Q: The target is an HU domain-containing protein from Prosthecochloris, and the sequence used may be one domain of it. The binder is a 63-residue minibinder that contributes two helices, helix 1 and helix 2.
Target sequence: MTDQKYTERIARKTALECSEAERVIELFVVGLIGELLRHGVACIRGIGCFELRHVAARRHSGQLMPPSKRIVFMTRPVSGFRCAELLQQVAGVSRDTARTCIRELAASFRSASSAREEFRLDGLGSFILRDGRYRFEPDHALEELFNQGYAHLPPVDVG
Starting binder sequence: MSKKEKKKEKKRKQIEELLKTAIKVLKIIIKYSKNGGEGDPEKIKLLFEYVVALLKEVVELLK

Predicted starting complex, target first:
């Protein structure tokens, strides 16, 4: 039942209906995931950057644990990533529409962050308050996607 | 350093980490082989599967 406030913001500021705005953001998320797969990093101007990090196989309690990939979020400026161009490419919208979508998405993120409310990007994950911190939690399906190559490696008892 | 050079360097470091981990797992396999059959064949097979998965990731990064 969580309302996606950025969809309404985008529709109000563009010629898009809410369903069209929702579709545009869905395609943007797909594009961001593609950037993560290809380059290990994807950013949203005004929000931050998502990085794909490799966690090496490690011994824990006498077991060798499988390697994994994690998605880590950082609230830092990242020059060079062109999220408006990405959005234009994946959704087929004008440059001005893409810029407005990104701006309103970022504004919605800042509003939710200030209010300590959940901010969700379906297909990527959500930001929620955990242990006094506003933390990114990736969707389970996304973690499975990035870890497919390790999915069948059980812990191994190595002493 | 340009953005292109930074991305290339980050990829190189990730490949290095994967190869180092693969070598670590190979050393565990060698240790079990030296202990005169204390290596369970199923465990040895799983350890080789770890190495294969890590090397497949290296191949993907080199594309």
């Amino acid at each position: 039942m969580t309302d996606q406030k950025y969809t309404e913001r985008i529709a109000r500021k563009t010629a898009l209906e809410c369903s069209e705005a929702e579709r545009v953001i869905e395609l943007f998320v797909v594009g961001l995931i593609g950037e993560l797969l290809r380059h290990g990093v994807a950013c949203i101007r005004g929000i931050g950057c998502f990085e794909l990090r490799h966690v090496a196989a490690r011994r824990h309690s006498g077991q060798l644990m499988p390697p994994s990939k994690r998605i880590v979020f950082m609230t830092r400026p990242v020059s060079g990533f062109r999220c408006a161009e990405l959005l234009q490419q994946v959704a087929g919208v004008s440059r001005d529409t893409a810029r407005t979508c990104i701006r309103e998405l970022a504004a919605s993120f800042r509003s939710a962050s200030s209010a300590r409310e959940e901010f969700r990007l379906d297909g990527l994950g959500s930001f929620i308050l955990r242990d006094g911190r506003y933390r990114f939690e990736p969707d389970h399906a996304l973690e499975e996607l990035f870890n497919q190559g390790y999915a069948h490696l059980p812990p191994v008892d190595v002493g | 350093m340009s953005k292109k050079e930074k991305k290339k360097e980050k990829k190189r470091k990730q490949i290095e980490e994967l190869l180092k981990t693969a070598i670590k797992v190979l050393k565990i396999i060698i240790k079990y082989s030296k202990n005169g059959g204390e290596g369970d064949p199923e465990k040895i097979k799983l350890l080789f599967e770890y190495v294969v998965a890590l090397l497949k990731e290296v191949v993907e990064l080199l594309k």
What does the site on the target look like, and how far can the answers be trusted?

A: HU-family proteins are best known as bacterial DNA-binding proteins. The site here mixes strands and loops with the end of a helix. It has greasy surface (Val41, Leu64, Met65, Pro66, Pro67, Phe81, Leu153, Val156), histidines (His39, His54), basic residues (Lys69, Arg76, Arg82) and acidic ones (Glu35, Glu51). Both the structures and the binding outcomes are computed from modelled complexes, not measured. The starting binder has no placement the model is sure of, so its contacts can't be listed.

Q: Start on helix 2, with the charge reversal Glu57Lys. True or false: compared with the parent sequence, it changes binding to the target very little.

A: False; binding is predicted to deteriorate. Neither version is placed with confidence, so no contact explains the drop. Glutamate is acidic and lysine basic, so any charged partner would be met with the opposite sign, but that is only a general inference. The parent sequence keeps Glu57.

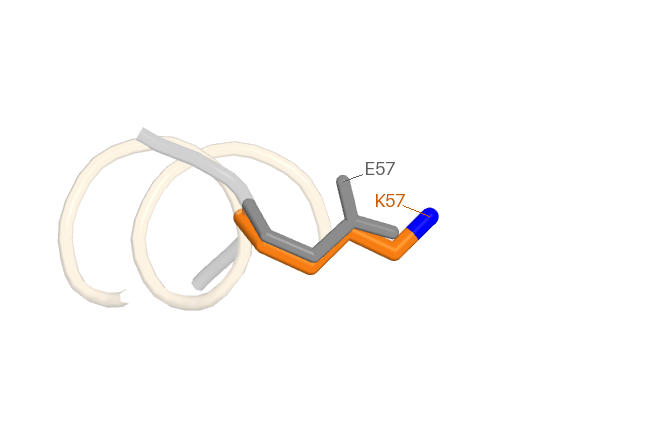
Glu57Lys, with the old side chain gray and the new one orange; the old binder is laid onto the new pose, and no target residue (blue elsewhere) is close enough to be drawn. Here and below, any dashes link polar atoms that lie close in one sampled model; the discussion ignores those that don't recur across predictions.

Q: Next is Tyr50Gln, also on helix 2. I'm curious whether it leaves the target bound more firmly than the parent sequence does.

A: No, less firmly, by the prediction. The change swaps an aromatic ring for a smaller, polar amide. Again there is no trusted pose before or after, so the contacts can't say why. Tyr50 stays.

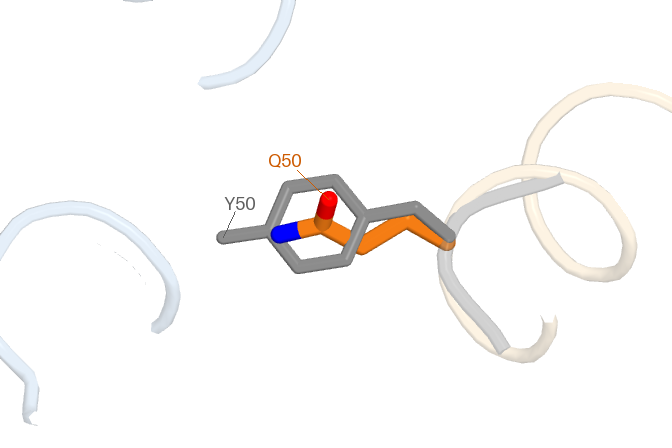
Tyr50Gln, with the old binder laid onto the new pose; no target residue is close enough to be drawn.

Q: Three changes come together now: Ile28Arg on helix 1, and Tyr50Leu and Glu57Asp on helix 2. Will they let the binder engage the target more strongly?

A: No, less strongly, the model predicts. The design puts a charge where Ile28 was greasy, removes the ring at 50 and shortens the acid at 57. With no dependable pose, the loss can't be assigned to any one of them. None is carried forward.

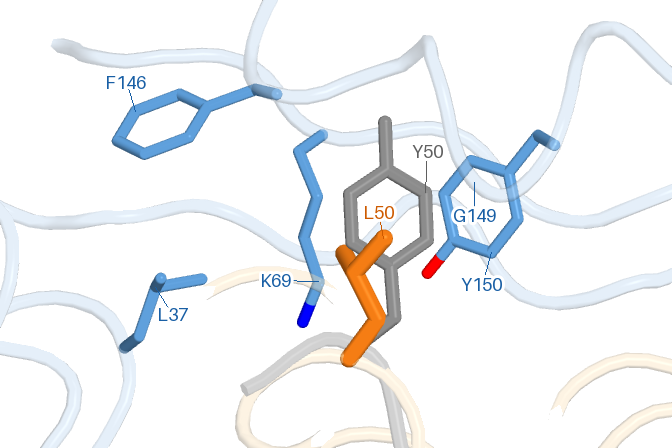
Tyr50Leu, with the old binder laid onto the new pose and target residues Leu37, Lys69, Phe146, Gly149 and Tyr150 drawn.

Q: Could Thr21Asp, on helix 1, strengthen the binder's hold on the target?

A: Yes, it is predicted to boost binding, and by a large margin. The binder now has a confident predicted pose. In it, the Asp21 side chain hydrogen-bonds to the target's His54 and to the backbone of Ala57, and rests against Ala56. Threonine's contacts at the start are unknown, but a charged carboxylate plausibly suits this polar spot better than a small hydroxyl. Asp21 joins the parent sequence.

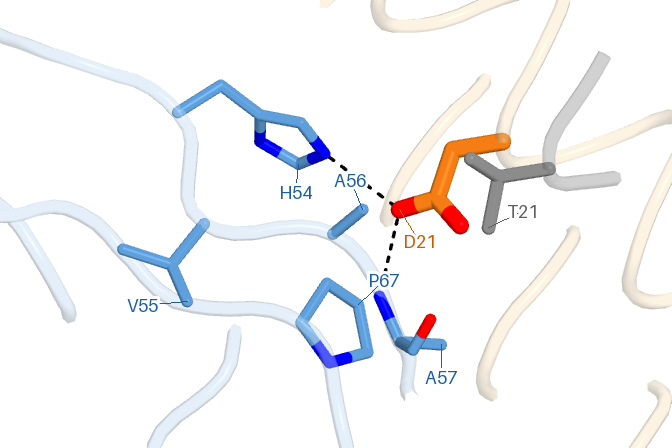
Thr21Asp, with target residues His54, Val55, Ala56, Ala57 and Pro67 drawn.

Q: How does Leu18Phe, one turn before Asp21 on helix 1, alter the way the binder recognises the target?

A: Recognition is predicted to worsen greatly. In the parent sequence, Leu18 lies against the target's His54. With phenylalanine the confident pose disappears, so there are no new contacts to compare. The likely reason is size: the ring is bulkier than leucine and may not fit beside His54. Leu18 stays.

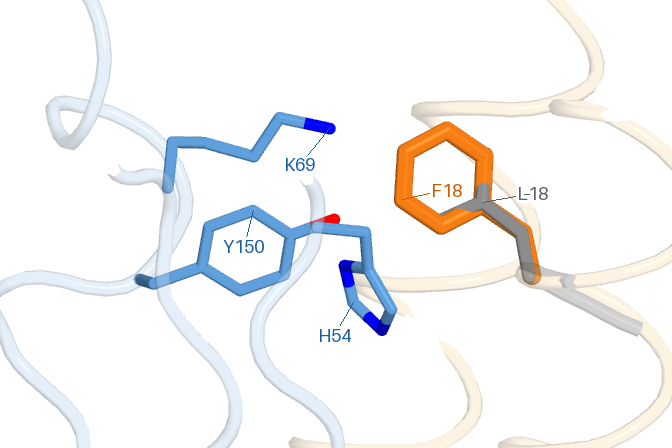
Leu18Phe, with the variant laid onto the earlier design's pose and target residues His54, Lys69 and Tyr150 drawn.

Q: Now that there is a pose to compare with, take Tyr50Phe on helix 2. True or false: it changes binding to the target very little.

A: False; binding is predicted to deteriorate badly. Tyr50 sits in a greasy pocket made by the target's Ala57, Leu64, Met65, Pro66, Pro67, Leu153 and Val156, and its side chain hydrogen-bonds to the backbone of Leu64 and Pro154. Phenylalanine keeps the ring but lacks the hydroxyl, so it can't make those hydrogen bonds, and the confident pose is lost. That suggests the hydroxyl matters as well as the ring. Tyr50 stays.

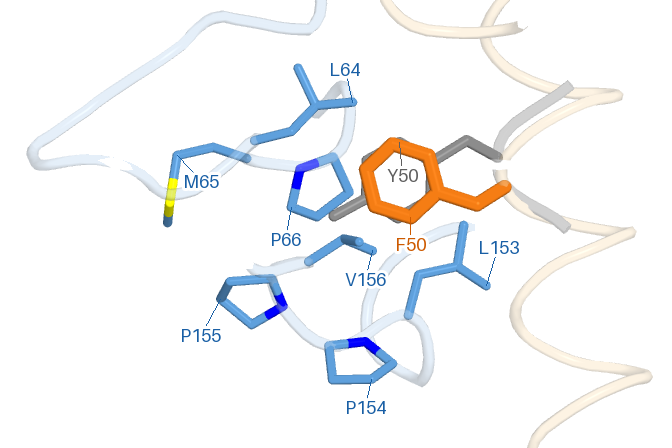
Tyr50Phe, with target residues Leu64, Met65, Pro66, Leu153, Pro154, Pro155 and Val156 drawn.

Q: The next design combines Lys3Glu and Asp21Thr on helix 1 with Tyr50Trp on helix 2. Does it leave the target bound more firmly than the parent sequence does?

A: No, far less firmly, according to the prediction. Lys3 had reached the backbone of Gly80 and lain over Gly80 and Arg82; Glu3 has no steady partner. Thr21 touches Ala57 but loses the hydrogen bonds that Asp21 made to His54 and the Ala57 backbone. Trp50 keeps most of the greasy contacts and the hydrogen bond to the Pro154 backbone, but not the one to Leu64. The whole pose also shifts, so the blame can't be divided among the three. All are dropped.

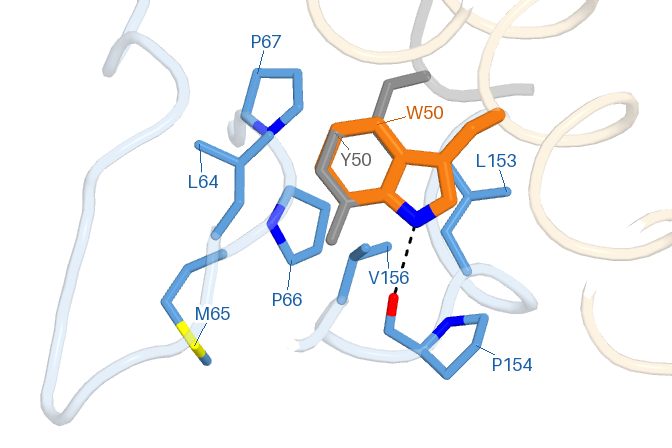
Tyr50Trp, with target residues Leu64, Met65, Pro66, Pro67, Leu153, Pro154 and Val156 drawn.

Q: Will Lys3Gln and Lys10Val on helix 1, together with Leu54Met on helix 2, let the binder engage the target more strongly?

A: Yes, more strongly, the model predicts. Lys3 sat near Arg82, a like charge; Gln3 is neutral, hydrogen-bonds to the Arg82 backbone and lies on Phe81. Lys10 made only slight contact with Val41 and Glu51, while Val10 nestles against Gly40, Val41 and Glu51. Met54 keeps Leu54's contacts with Pro67 and Tyr150 and adds His54. Better greasy contact is a reasonable inference, though the three changes can't be separated. All three are carried forward.

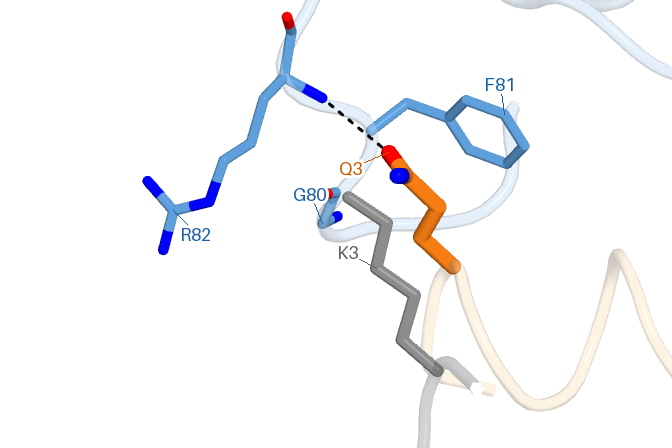
Lys3Gln, with target residues Gly80, Phe81 and Arg82 drawn.

Q: Could Lys6Glu, Lys7Glu and Gln14Thr, all on helix 1, strengthen the binder's hold on the target?

A: Yes, as a set they are predicted to boost binding. Lys6 had rested on Val78 and Phe81; Glu6 forms a salt bridge with Arg76, though it also lies near the acidic Glu51. Lys7 gives up a salt bridge with Glu35, and Glu7 now sits near that like charge while still covering His39. Thr14 loses Gln14's hydrogen bond to Lys69 and only brushes Leu52 and Lys69. The Arg76 salt bridge may help, but the contacts don't fully account for the gain. All three changes join the parent sequence.

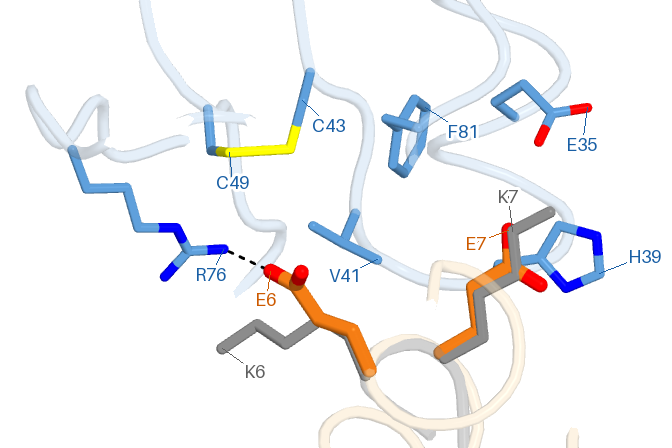
Lys7Glu and Lys6Glu, with target residues Glu35, His39, Val41, Cys43, Cys49, Arg76 and Phe81 drawn.

Q: How does the swap Leu18Ile, on helix 1, alter the way the binder recognises the target?

A: Recognition is predicted to be essentially unchanged. Ile18 rests on His54 just as Leu18 does, which fits two greasy side chains of equal size. Some contacts shift elsewhere: Gln3 moves from Phe81 to Arg82, and Glu7 gains a salt bridge with Arg82, with no clear benefit. Leu18 stays.

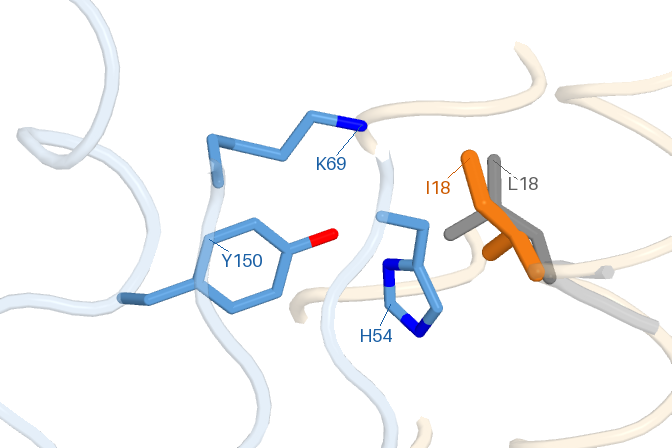
Leu18Ile, with target residues His54, Lys69 and Tyr150 drawn.

Q: Consider Glu17Thr and Leu18Thr on helix 1 with Ala53Ile on helix 2. True or false: together they change binding to the target very little.

A: True, as far as the model can tell. Thr17 only grazes His54, which Glu17 had covered more fully, while Thr18 still touches it. Ile53 keeps Ala53's contact with Tyr150 and adds Leu153, but Met54 loses Tyr150. Small gains and losses may cancel out. The parent sequence stands.

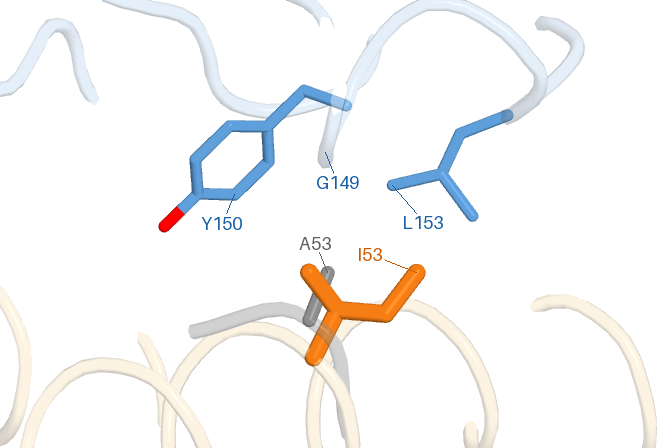
Ala53Ile, with target residues Gly149, Tyr150 and Leu153 drawn.

Q: I'd like your insight on Glu49Asp, on helix 2. Does it leave the target bound more firmly than the parent sequence does?

A: No, just as firmly, by the prediction. Glu49 makes only faint contact with His152 and Leu153, and the shorter Asp49 keeps just the touch on Leu153. The charge is the same and little was at stake, so a level result makes sense. Glu49 stays.

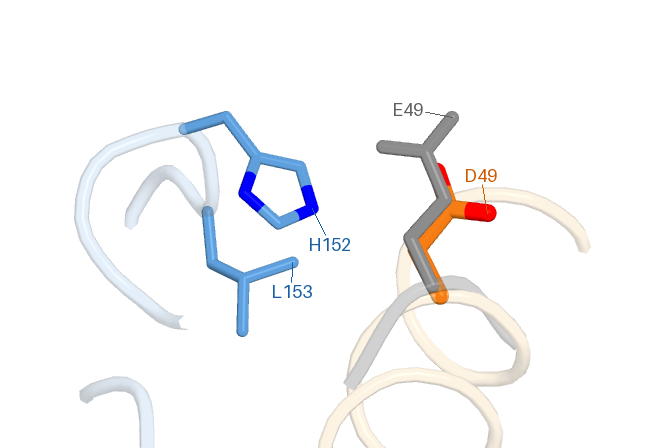
Glu49Asp, with target residues His152 and Leu153 drawn.

Q: Will Leu18Phe on helix 1, with Leu47Phe and Met54Ala on helix 2, let the binder engage the target more strongly?

A: No, far less strongly, the model predicts, and the confident pose is gone. Before the changes, Leu18 lies on His54, Leu47 on Val156, and Met54 on His54, Pro67 and Tyr150. Leu18Phe was also predicted to be heavily damaging on its own in an earlier parent, so its bulk is a likely contributor. The shares of Phe47 and Ala54 remain unknown. None is kept.

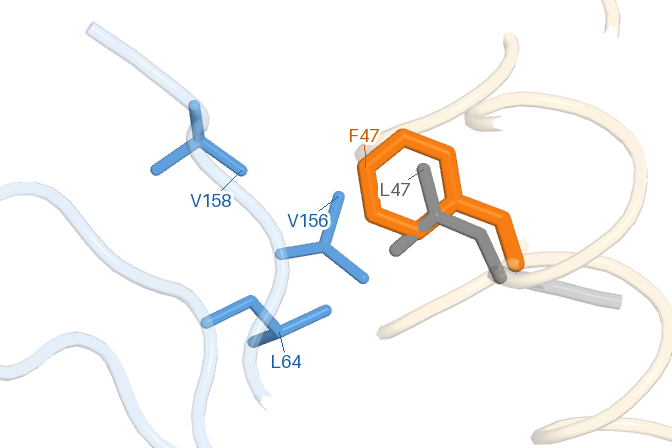
Leu47Phe, with target residues Leu64, Val156 and Val158 drawn.

Q: Could Glu7Ser, on helix 1, strengthen the binder's hold on the target?

A: No, it is predicted to weaken binding. That is surprising from the contacts: Ser7 leaves behind the like charge of Glu35, still touches His39, and gains hydrogen bonds to both its side chain and its backbone. Lys11 and Glu57 pick up contacts too. Nothing in the listed contacts explains the loss. Glu7 stays.

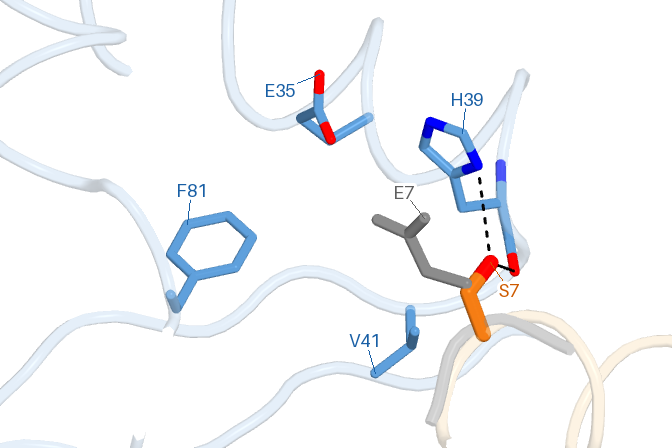
Glu7Ser, with target residues Glu35, His39, Val41 and Phe81 drawn.

Q: How do Glu7Tyr and Leu18Ile on helix 1, with Met54Leu on helix 2, alter the way the binder recognises the target?

A: Recognition is predicted to stay about the same. Tyr7 hydrogen-bonds to Glu35 and spreads over His39, Val41 and Phe81, a broader contact than Glu7 makes. Ile18 keeps His54. Leu54 retains Pro67 and Tyr150 but loses His54, and Glu57 loses its hydrogen bond to Tyr150. These losses may offset what Tyr7 gains. The parent sequence is unchanged.

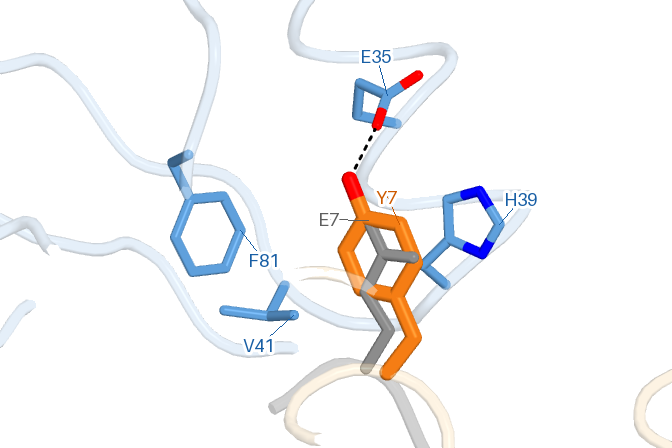
Glu7Tyr, with target residues Glu35, His39, Val41 and Phe81 drawn.

Q: Now Gln3Lys, Leu18Ile and Val25Ile, all on helix 1. True or false: they change binding to the target very little.

A: True, the prediction says. Lys3 trades Gln3's hydrogen bond to the Arg82 backbone for a salt bridge with Glu35, and still lies on Phe81. Ile18 again matches Leu18 against His54, and Ile25, like Val25, only skims Ala57 and Leu64. One polar contact seems to replace another. None of the three is carried forward.

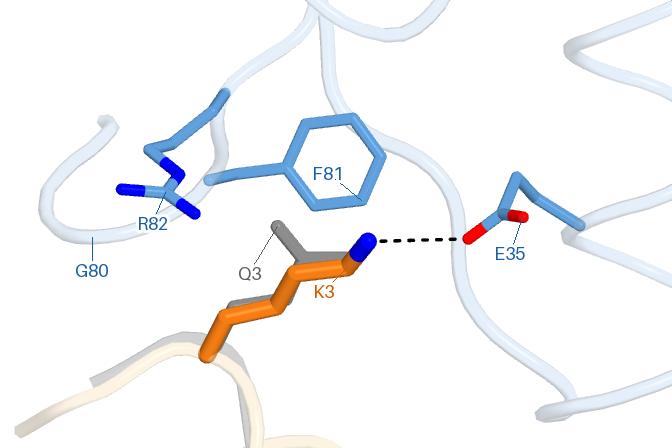
Gln3Lys, with target residues Glu35, Gly80, Phe81 and Arg82 drawn.

Q: Does Leu47Val, on helix 2, leave the target bound more firmly than the parent sequence does?

A: No, about equally firmly, by the prediction. Leu47 rests on Val156; Val47 does the same and also reaches Leu64. Both are greasy and modest in size, so this patch seems to accept either. Leu47 stays.

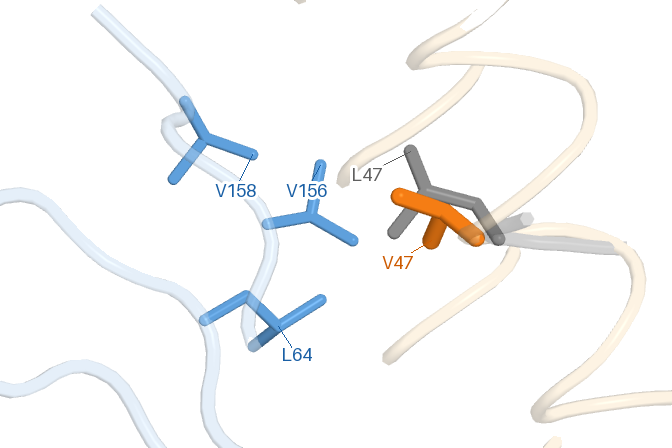
Leu47Val, with target residues Leu64, Val156 and Val158 drawn.

Q: Will Asp21Met, on helix 1, let the binder engage the target more strongly?

A: No, far less strongly, the model predicts. Asp21 hydrogen-bonds to His54 and the Ala57 backbone and touches His54 and Ala56. Methionine is greasy and uncharged, so it is probably a poor replacement for those polar contacts, and the confident pose vanishes. Asp21 stays.

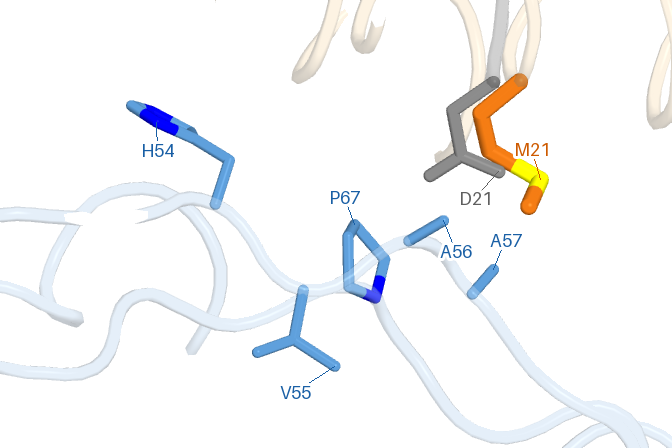
Asp21Met, with target residues His54, Val55, Ala56, Ala57 and Pro67 drawn.

Q: Which design is best overall?

A: The one with Glu6, Glu7 and Thr14, built on the earlier Asp21, Gln3, Val10 and Met54. It is predicted to be far better than the start, with a confident interface.
Best binder sequence: MSQKEEEKEVKRKTIEELLKDAIKVLKIIIKYSKNGGEGDPEKIKLLFEYVVAMLKEVVELLK

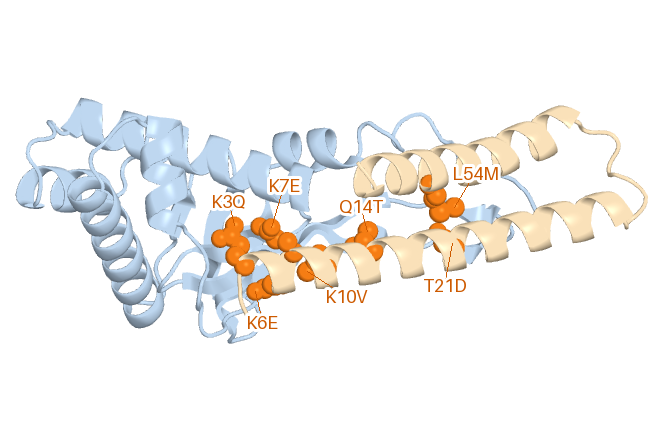
The whole final complex, with the target pale blue, the binder pale orange, and the side chains that differ from the start as orange spheres.

Q: So what does this target want from a binder?

A: The predictions favor two anchors. Position 21 wants aspartate, facing His54 and the Ala57 backbone; methionine is heavily penalised there, and threonine does poorly in the designs that carry it. Position 50 wants tyrosine, whose ring fills the greasy pocket while its hydroxyl reaches the backbone of Leu64 and Pro154. Losing only that hydroxyl is costly, and no substitute tried there does well.

Around them, position 18 wants a side chain no bulkier than leucine against His54: isoleucine is equivalent, threonine is tolerated in a combined design, and phenylalanine should be avoided. Position 47 accepts leucine or valine against Val156; phenylalanine is doubtful, having been tried only in a failing combination. Greasy side chains at 10 and 54 look helpful, though their gains came in company.

Charge is subtler. Glu57 pairs with Lys69 in the final pose, and replacing it with lysine is unfavorable. Glu6 pairs with Arg76, but its benefit is not isolated. Glu7 is predicted to do better than serine for reasons the contacts don't show, so a tidier set of contacts is no guarantee of stronger predicted binding.